# Shaping a minibinder against a Mut7-C RNAse domain

The starting design was a 63-residue minibinder, with three strands and a helix at or near its interface with a Mut7-C RNAse domain-containing protein from Gammaproteobacteria. All structures and binding effects here were computed, not measured.

Target: MPQDGIPTGRIVIGEPGAEPRAPFCPVAPLRFLCDEMLNGFAQWLRVAGYDTVVPAPGQPDRQLMAQARDENRWLITADDDLLQFADAPLYVIHLTADSEESRRRELTLRVDLDWCVAPFSRCKTCNTPLERASDWQIAHFHPGAVPADQTTVWACPACRQLFWEGNHVRRMRGVLETMNGWRKPRSD

Starting design: MKVRFYNSSGKLIQEVEYYKDGPVKAEITLYDDNGEVLEKRPATPEEVARIEGIIERLERLNQ

Computed backbone of the complex, before any changes:
């Protein structure tokens, strides 16, 4: 039976026949490649501050594995087809939970993921790092859109969007804090 | 030290032998669907870093 929603797939340290220790436990680097079925999942990782790429639809599995290796990313997937590759254990995170929220919980527990590592430091749409918006960007990306009482505005220079601390951003912070609360207490 | 990786059906797919203080830090053995060695090679520096992180996390979880 799955333990705490952690999927099958396991690691054994020692001689053959030793007791399995834990489900596969990815570690740093915490840079991600999410398969095409996980767009919403990838957006939350970007909101938390993680460099997360989603490939174009229809990429062959071997090409996804190569991209994960070449770009030093963990390949996140809900499909077990990628586990057929013998090199998958060092590059693939297979999530078996059946909803987006349960998958975020599953990942949180497997890597002790900090959902508040750098909130709103990356564009959730295109993964580009956000920068402090200049007066020119505010005036030209979306003239008149930023409320007059905003003291800090961020811009995505790639997709020319503006972000500021409004109700939507505050709600997303609450979601990040909730997900961060799924982490187990450390026992260091 | 040996670290073995199994897929969700319980099949051994990769084995890593890790050497703390050797000139070769780790050796990777990949297995095919029949359980035969598909590839055996030294780990790359990036793979060594991943292997070391996995070992450290697993040792921490055993405390």
């Amino acid at each position: 039976m799955p333990q705490d929603g952690i999927p099958t797939g396991r690691i054994v340290i020692g001689e053959p026949g030793a007791e399995p220790r834990a489900p596969f436990c990815p570690v740093a680097p915490l840079r991600f490649l999410c398969d095409e079925m996980l767009n919403g999942f990838a957006q939350w990782l970007r909101v938390a501050g993680y460099d997360t790429v989603v490939p174009a639809p229809g990429q062959p599995d071997r090409q996804l594995m190569a991209q994960a290796r070449d770009e030093n990313r963990w390949l996140i997937t809900a499909d077990d087809d990628l586990l057929q590759f013998a090199d998958a254990p060092l590059y693939v995170i297979h999530l078996t939970a059946d909803s987006e929220e349960s998958r975020r919980r599953e990942l949180t527990l497997r890597v002790d993921l900090d959902w508040c590592v750098a909130p709103f430091s990356r564009c959730k749409t295109c993964n580009t790092p956000l920068e402090r918006a200049s007066d020119w960007q505010i005036a030209h990306f979306h003239p008149g859109a930023v409320p007059a009482d905003q003291t800090t505005v961020w811009a995505c220079p790639a997709c020319r969007q503006l972000f500021w601390e409004g109700n939507h951003v505050r709600r997303m912070r609450g979601v990040l804090e909730t997900m961060n609360g799924w982490r187990k207490p450390r026992s260091d | 030290m040996k670290v073995r990786f199994y897929n969700s059906s319980g099949k051994l797919i990769q084995e890593v032998e890790y050497y703390k203080d050797g000139p070769v830090k780790a050796e990777i053995t990949l297995y095919d669907d029949n359980g035969e060695v598909l590839e055996k090679r030294p780990a790359t520096p990036e793979e060594v870093a991943r292997i070391e992180g996995i070992i450290e996390r697993l040792e921490r979880l055993n405390q």

The binder's first strand paired through its backbone with the target's R10–G14 segment, and binder F5 rested against target I11, F24 and P89. Its second and third strands lay over the target's A86–L90 stretch. From the helix, E47 hydrogen-bonded to target Y91, R50 packed against target W74, and R57 reached target C25.

Each step mutated the reference, the best design up to that point, and was compared with it.

## Step 1: R50K

R50K sharply reduced predicted binding, and the starting design remained the reference. The helix arginine had hydrogen-bonded to target N72 and the backbone of R73 and L90, while packing against W74 and Y91. Lysine keeps the charge but offers fewer hydrogen-bond donors, which may have mattered here, although the variant gave no reliable complex to inspect.

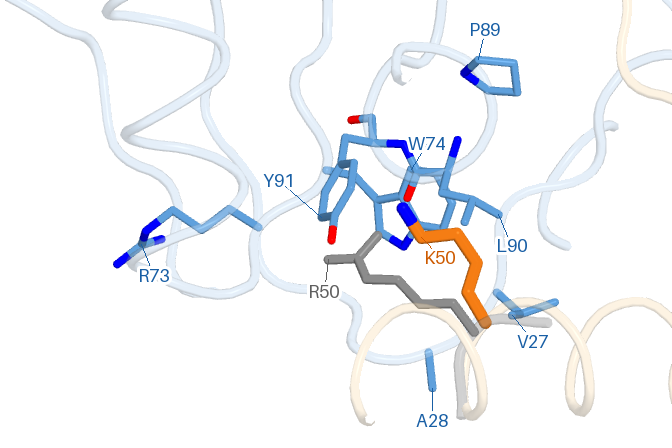
R50K overlaid on the earlier pose near target W74, L90 and Y91, with the old side chain gray, the new one orange and target residues blue. In every panel, a dashed line is a polar contact in that particular model; the discussion ignores those that don't recur across predictions.

## Step 2: N7Q, R50K, N62E

With N7Q, R50K and N62E together, computed binding rose greatly, making this the reference. On the first strand, N7 had only grazed target G9, whereas the longer Q7 hydrogen-bonded to the backbone of target L83. E62, at the helix's end, formed a salt bridge with target R21 where asparagine had made no lasting contact.

K50 kept the target's W74 contact and L90 backbone bond, and added packing against V27. Since lysine alone had been harmful, its effect apparently depended on its companions, whose shares cannot be separated.

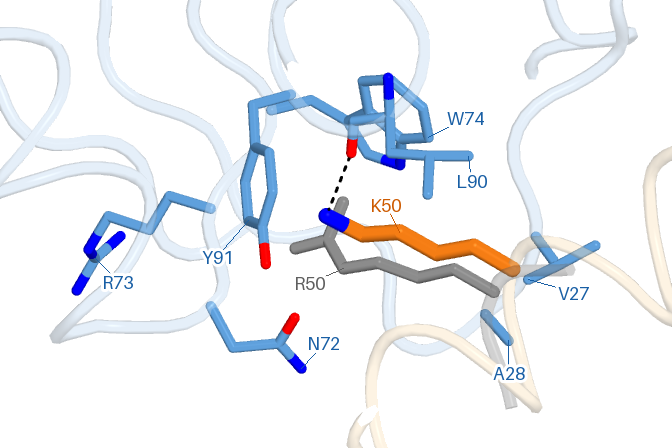
R50K beside target V27, N72, W74 and L90.

## Step 3: Y6T, A49E, K50L

Combining Y6T, A49E and K50L lowered predicted binding substantially, so all three were dropped. No dependable pose emerged. Y6 had only brushed the target strand, and A49 had no steady contact. That makes K50L a suspect, because leucine's side chain cannot donate lysine's hydrogen bond to the target L90 backbone.

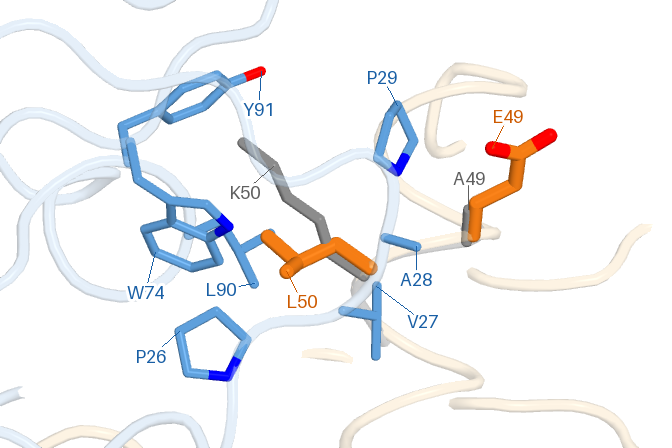
K50L and A49E overlaid on the earlier pose near target V27, W74 and L90.

## Step 4: Q14D, E47T

Q14D with E47T sent computed binding far down, and the reference stood. Q14, on the second strand, had bonded to the backbone of target A86 and touched L90. E47 had packed against target L90 and Y91 and hydrogen-bonded to the latter. Both replacements are shorter and might not reach those partners, but the placement was too uncertain to tell.

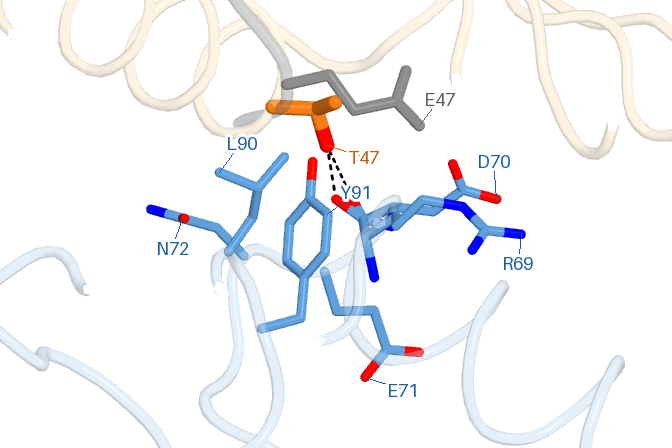
E47T with target N72, L90 and Y91.

## Step 5: Q14M

Predicted binding improved with Q14M, which was carried forward. Methionine gave up glutamine's hydrogen bond to target A86 and packed against both P89 and L90. Nearby, target L90 gained packing from binder K50 and lost it from I51. A flexible nonpolar chain probably suited this proline and leucine surface better than an amide did.

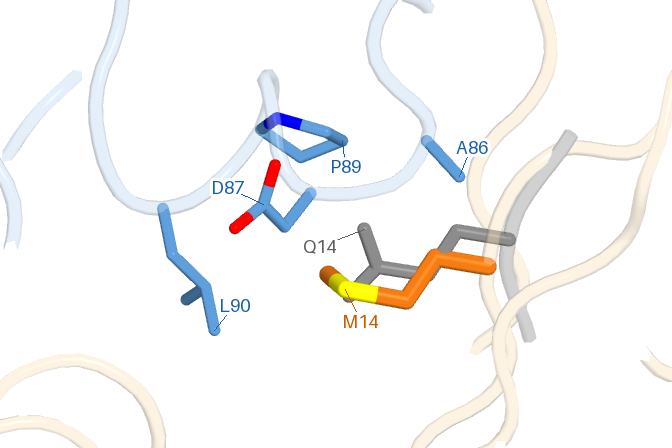
Q14M beside target A86, D87, P89 and L90.

## Step 6: Y6E, E47A

The pair Y6E and E47A caused a large drop in predicted binding and was discarded. The model could not place this variant with confidence. Y6 had paired with the backbone of target V12 and packed against G14, and glutamate there might be repelled by nearby target E15. Alanine at 47 cannot make the hydrogen bond to target Y91. Either mutation could have been responsible.

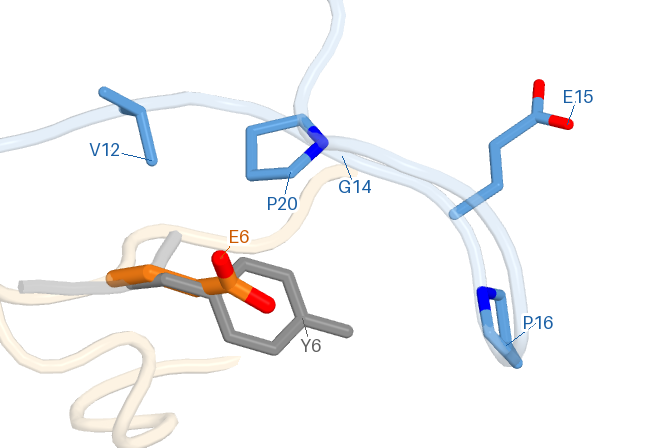
Y6E overlaid on the earlier pose near target V12, G14, E15 and P16.

## Step 7: E46N

E46N left predicted binding essentially unchanged and was not kept. Both side chains packed against target N72, suggesting that this helix contact did not need a negative charge.

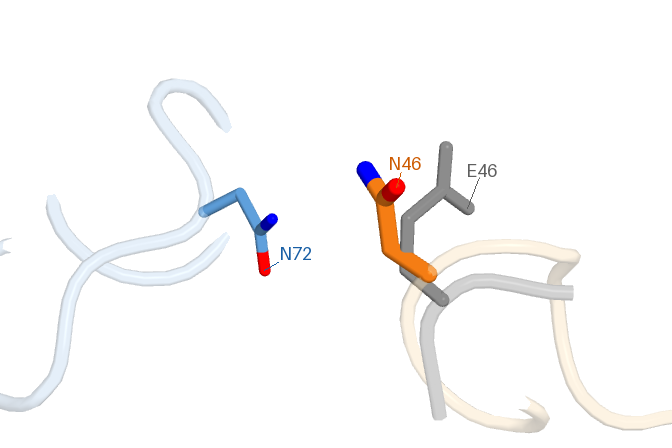
E46N next to target N72.

## Step 8: G53V

Computed binding held about level with G53V, so the reference stayed. Glycine had hardly touched target V27, while valine packed against C25. However, binder I54 lost target V27, and binder R57 lost both its packing on target C25 and its bond to the P26 backbone. The gain and losses may have cancelled.

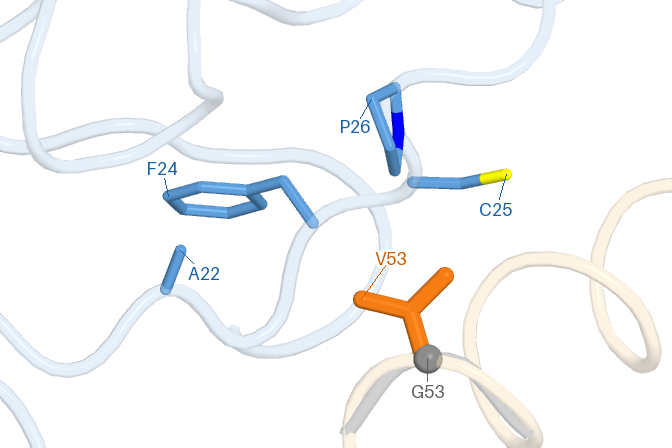
G53V near target F24, C25 and P26, with the old binder overlaid on the new pose.

## Step 9: I13V, R57K, L58Y

I13V, R57K and L58Y reduced predicted binding and were set aside. The smaller V13 still touched target P89. Y58 extended leucine's contact with target I13 to I11 and A22, and bonded to the P23 backbone. K57 stayed against target C25 but lacked arginine's bonds to the backbone of P26 and R110. Those losses may have outweighed the tyrosine's gains, though no mutation was tested alone.

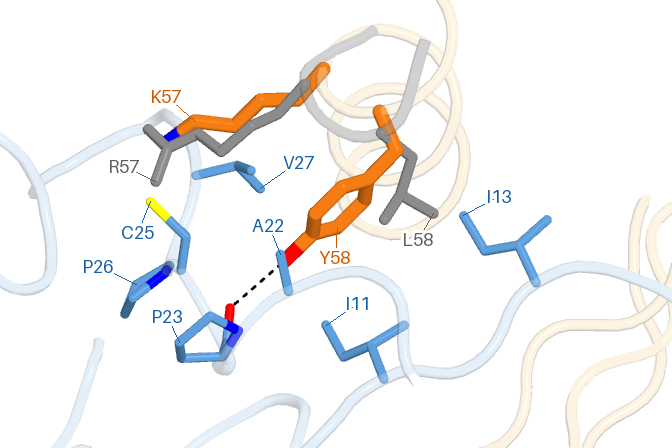
R57K and L58Y among target I11, I13, A22, P23, C25 and P26.

## Step 10: Y6R, K50L

Under Y6R and K50L, computed binding fell steeply, and neither was retained. There was no trustworthy pose. Arginine replaced the aromatic ring beside target G14, and leucine again removed the amine that bonded to the target L90 backbone. Both K50L variants had also changed position 6, so the blame remained ambiguous.

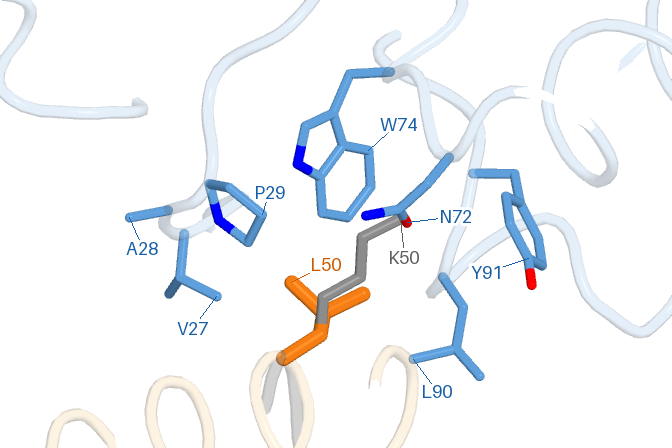
K50L overlaid on the earlier pose near target W74, L90 and Y91.

## Step 11: K50R

Restoring arginine with K50R greatly reduced predicted binding, so lysine stayed. R50 kept lysine's contacts with target W74 and L90 and regained N72 and Y91. Yet the binder shifted, I54 lost target V27, and R57 lost its bond to the target P26 backbone.

Arginine had been preferred in the starting design, so the choice depended on context. In this background, its extra local contacts seemed to come at the expense of the helix's overall seating.

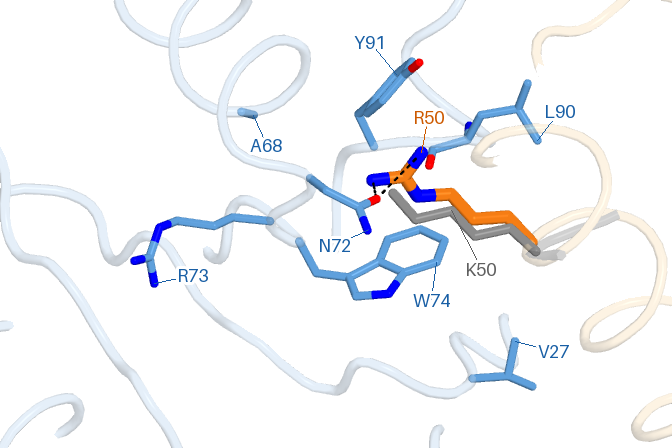
K50R among target N72, W74, L90 and Y91.

## Step 12: I13M, G53K

Computed binding went up with I13M and G53K, and the pair entered the reference. On the second strand, isoleucine had packed only against target P89, while the longer methionine also reached I11 and L83. K53 lay against target V27, which glycine had scarcely met. Binder Y6 also gained target E15 and P16. Broader nonpolar packing, including lysine's hydrocarbon stem, is a plausible explanation, with the credit undivided.

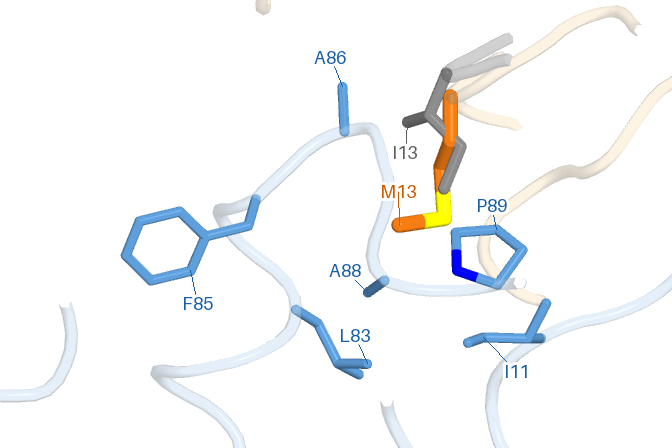
I13M beside target I11, L83 and P89.

## Step 13: I51W, R57A, R60Q

Predicted binding was much reduced by I51W, R57A and R60Q, leaving the reference as it was. The variant had no convincing placement. I51 had been only marginally in contact with target L90, and R60 had no stable partner. Alanine removed the long side chain lying against target C25, while bulky tryptophan may have crowded the helix face.

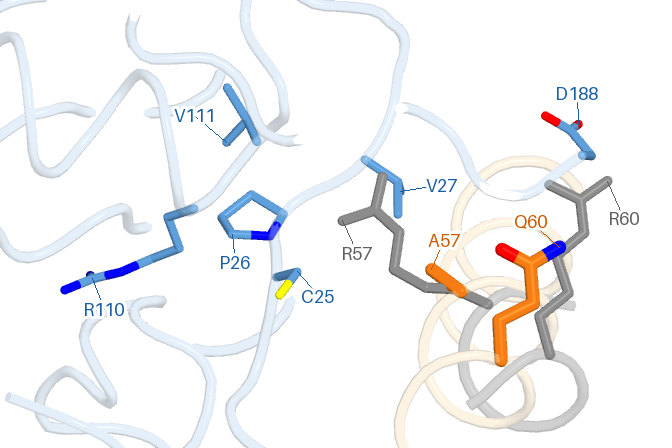
R57A and R60Q overlaid on the earlier pose near target C25, R110 and D188.

## Step 14: Y6M, S8T, E46D

Y6M, S8T and E46D improved predicted binding and were all adopted. M6 preserved the pairing with target V12 and the packing on G14, E15 and P16, but lost tyrosine's bond to the G14 backbone. T8, in the following loop, kept serine's contacts with target R10, and D46 still touched target N72.

Elsewhere, binder M14 gained target D87, and K53 bonded to the target A28 backbone. The mutated residues' own contacts do not explain the improvement.

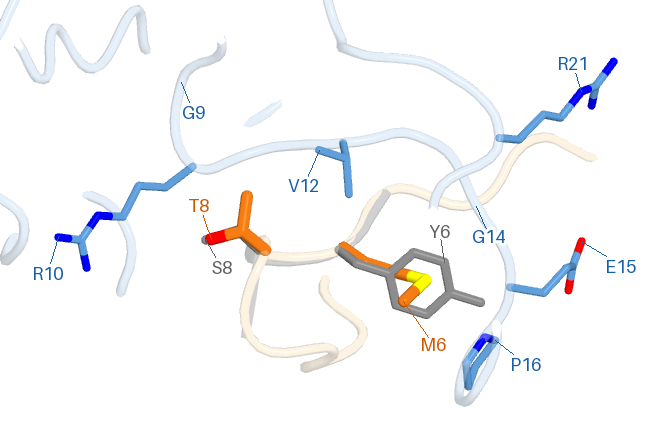
Y6M and S8T along target R10, V12, G14, E15 and P16.

## Step 15: R4S, F5N, E47V

With R4S, F5N and E47V, computed binding dropped heavily, and the reference was kept. No pose could be assigned with confidence. R4 had formed a salt bridge with target E15, F5 had packed among target I11, I13, F24 and P89, and E47 had bonded to target Y91. The replacements were poorly suited to all three roles, and any could have contributed.

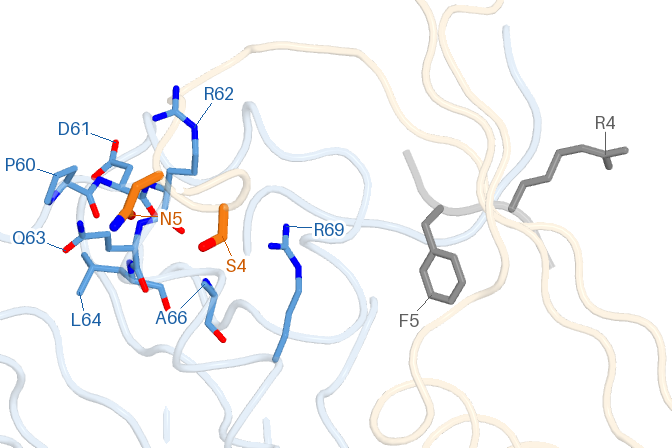
F5N and R4S overlaid on the earlier pose, with target P60–L64, A66 and R69 drawn.

## What this target wants

The best design came from step 14, with a confidently modelled interface and predicted binding far above the start. It carried Y6M, N7Q, S8T, I13M, Q14M, E46D, R50K, G53K and N62E.

Final design: MKVRFMQTSGKLMMEVEYYKDGPVKAEITLYDDNGEVLEKRPATPDEVAKIEKIIERLERLEQ

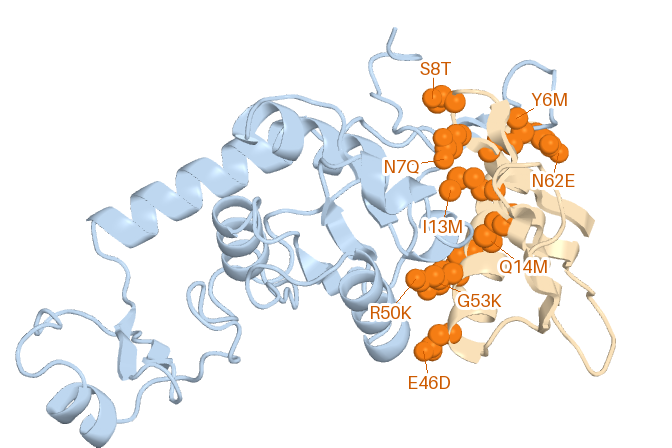
The final complex, with the target pale blue, the binder pale orange and side chains that differ from the start as orange spheres.

The predictions favor a first strand paired with target R10–G14, with F5 on the hydrophobic patch and methionine at 6. Long nonpolar side chains at binder 13 and 14 suit target L83, P89 and L90, with Q14M supported on its own. Polar anchors surround this packing: binder R4 to target E15, Q7 to the target L83 backbone, and E62 to target R21.

On the helix, the predictions favor E47 against target Y91, K53 and I54 against target V27, and R57 beside target C25. Position 50 appears to need a long hydrogen-bond donor for the target L90 backbone, with lysine preferred once Q7, M14 and E62 were present. Position 46 tolerated several polar residues.

The computed results argue against arginine at 50 in that background. They also caution against leucine at 50, charge at 6, aspartate at 14, and shortening 4, 5, 47 or 57, although those mutations were tested only in combinations.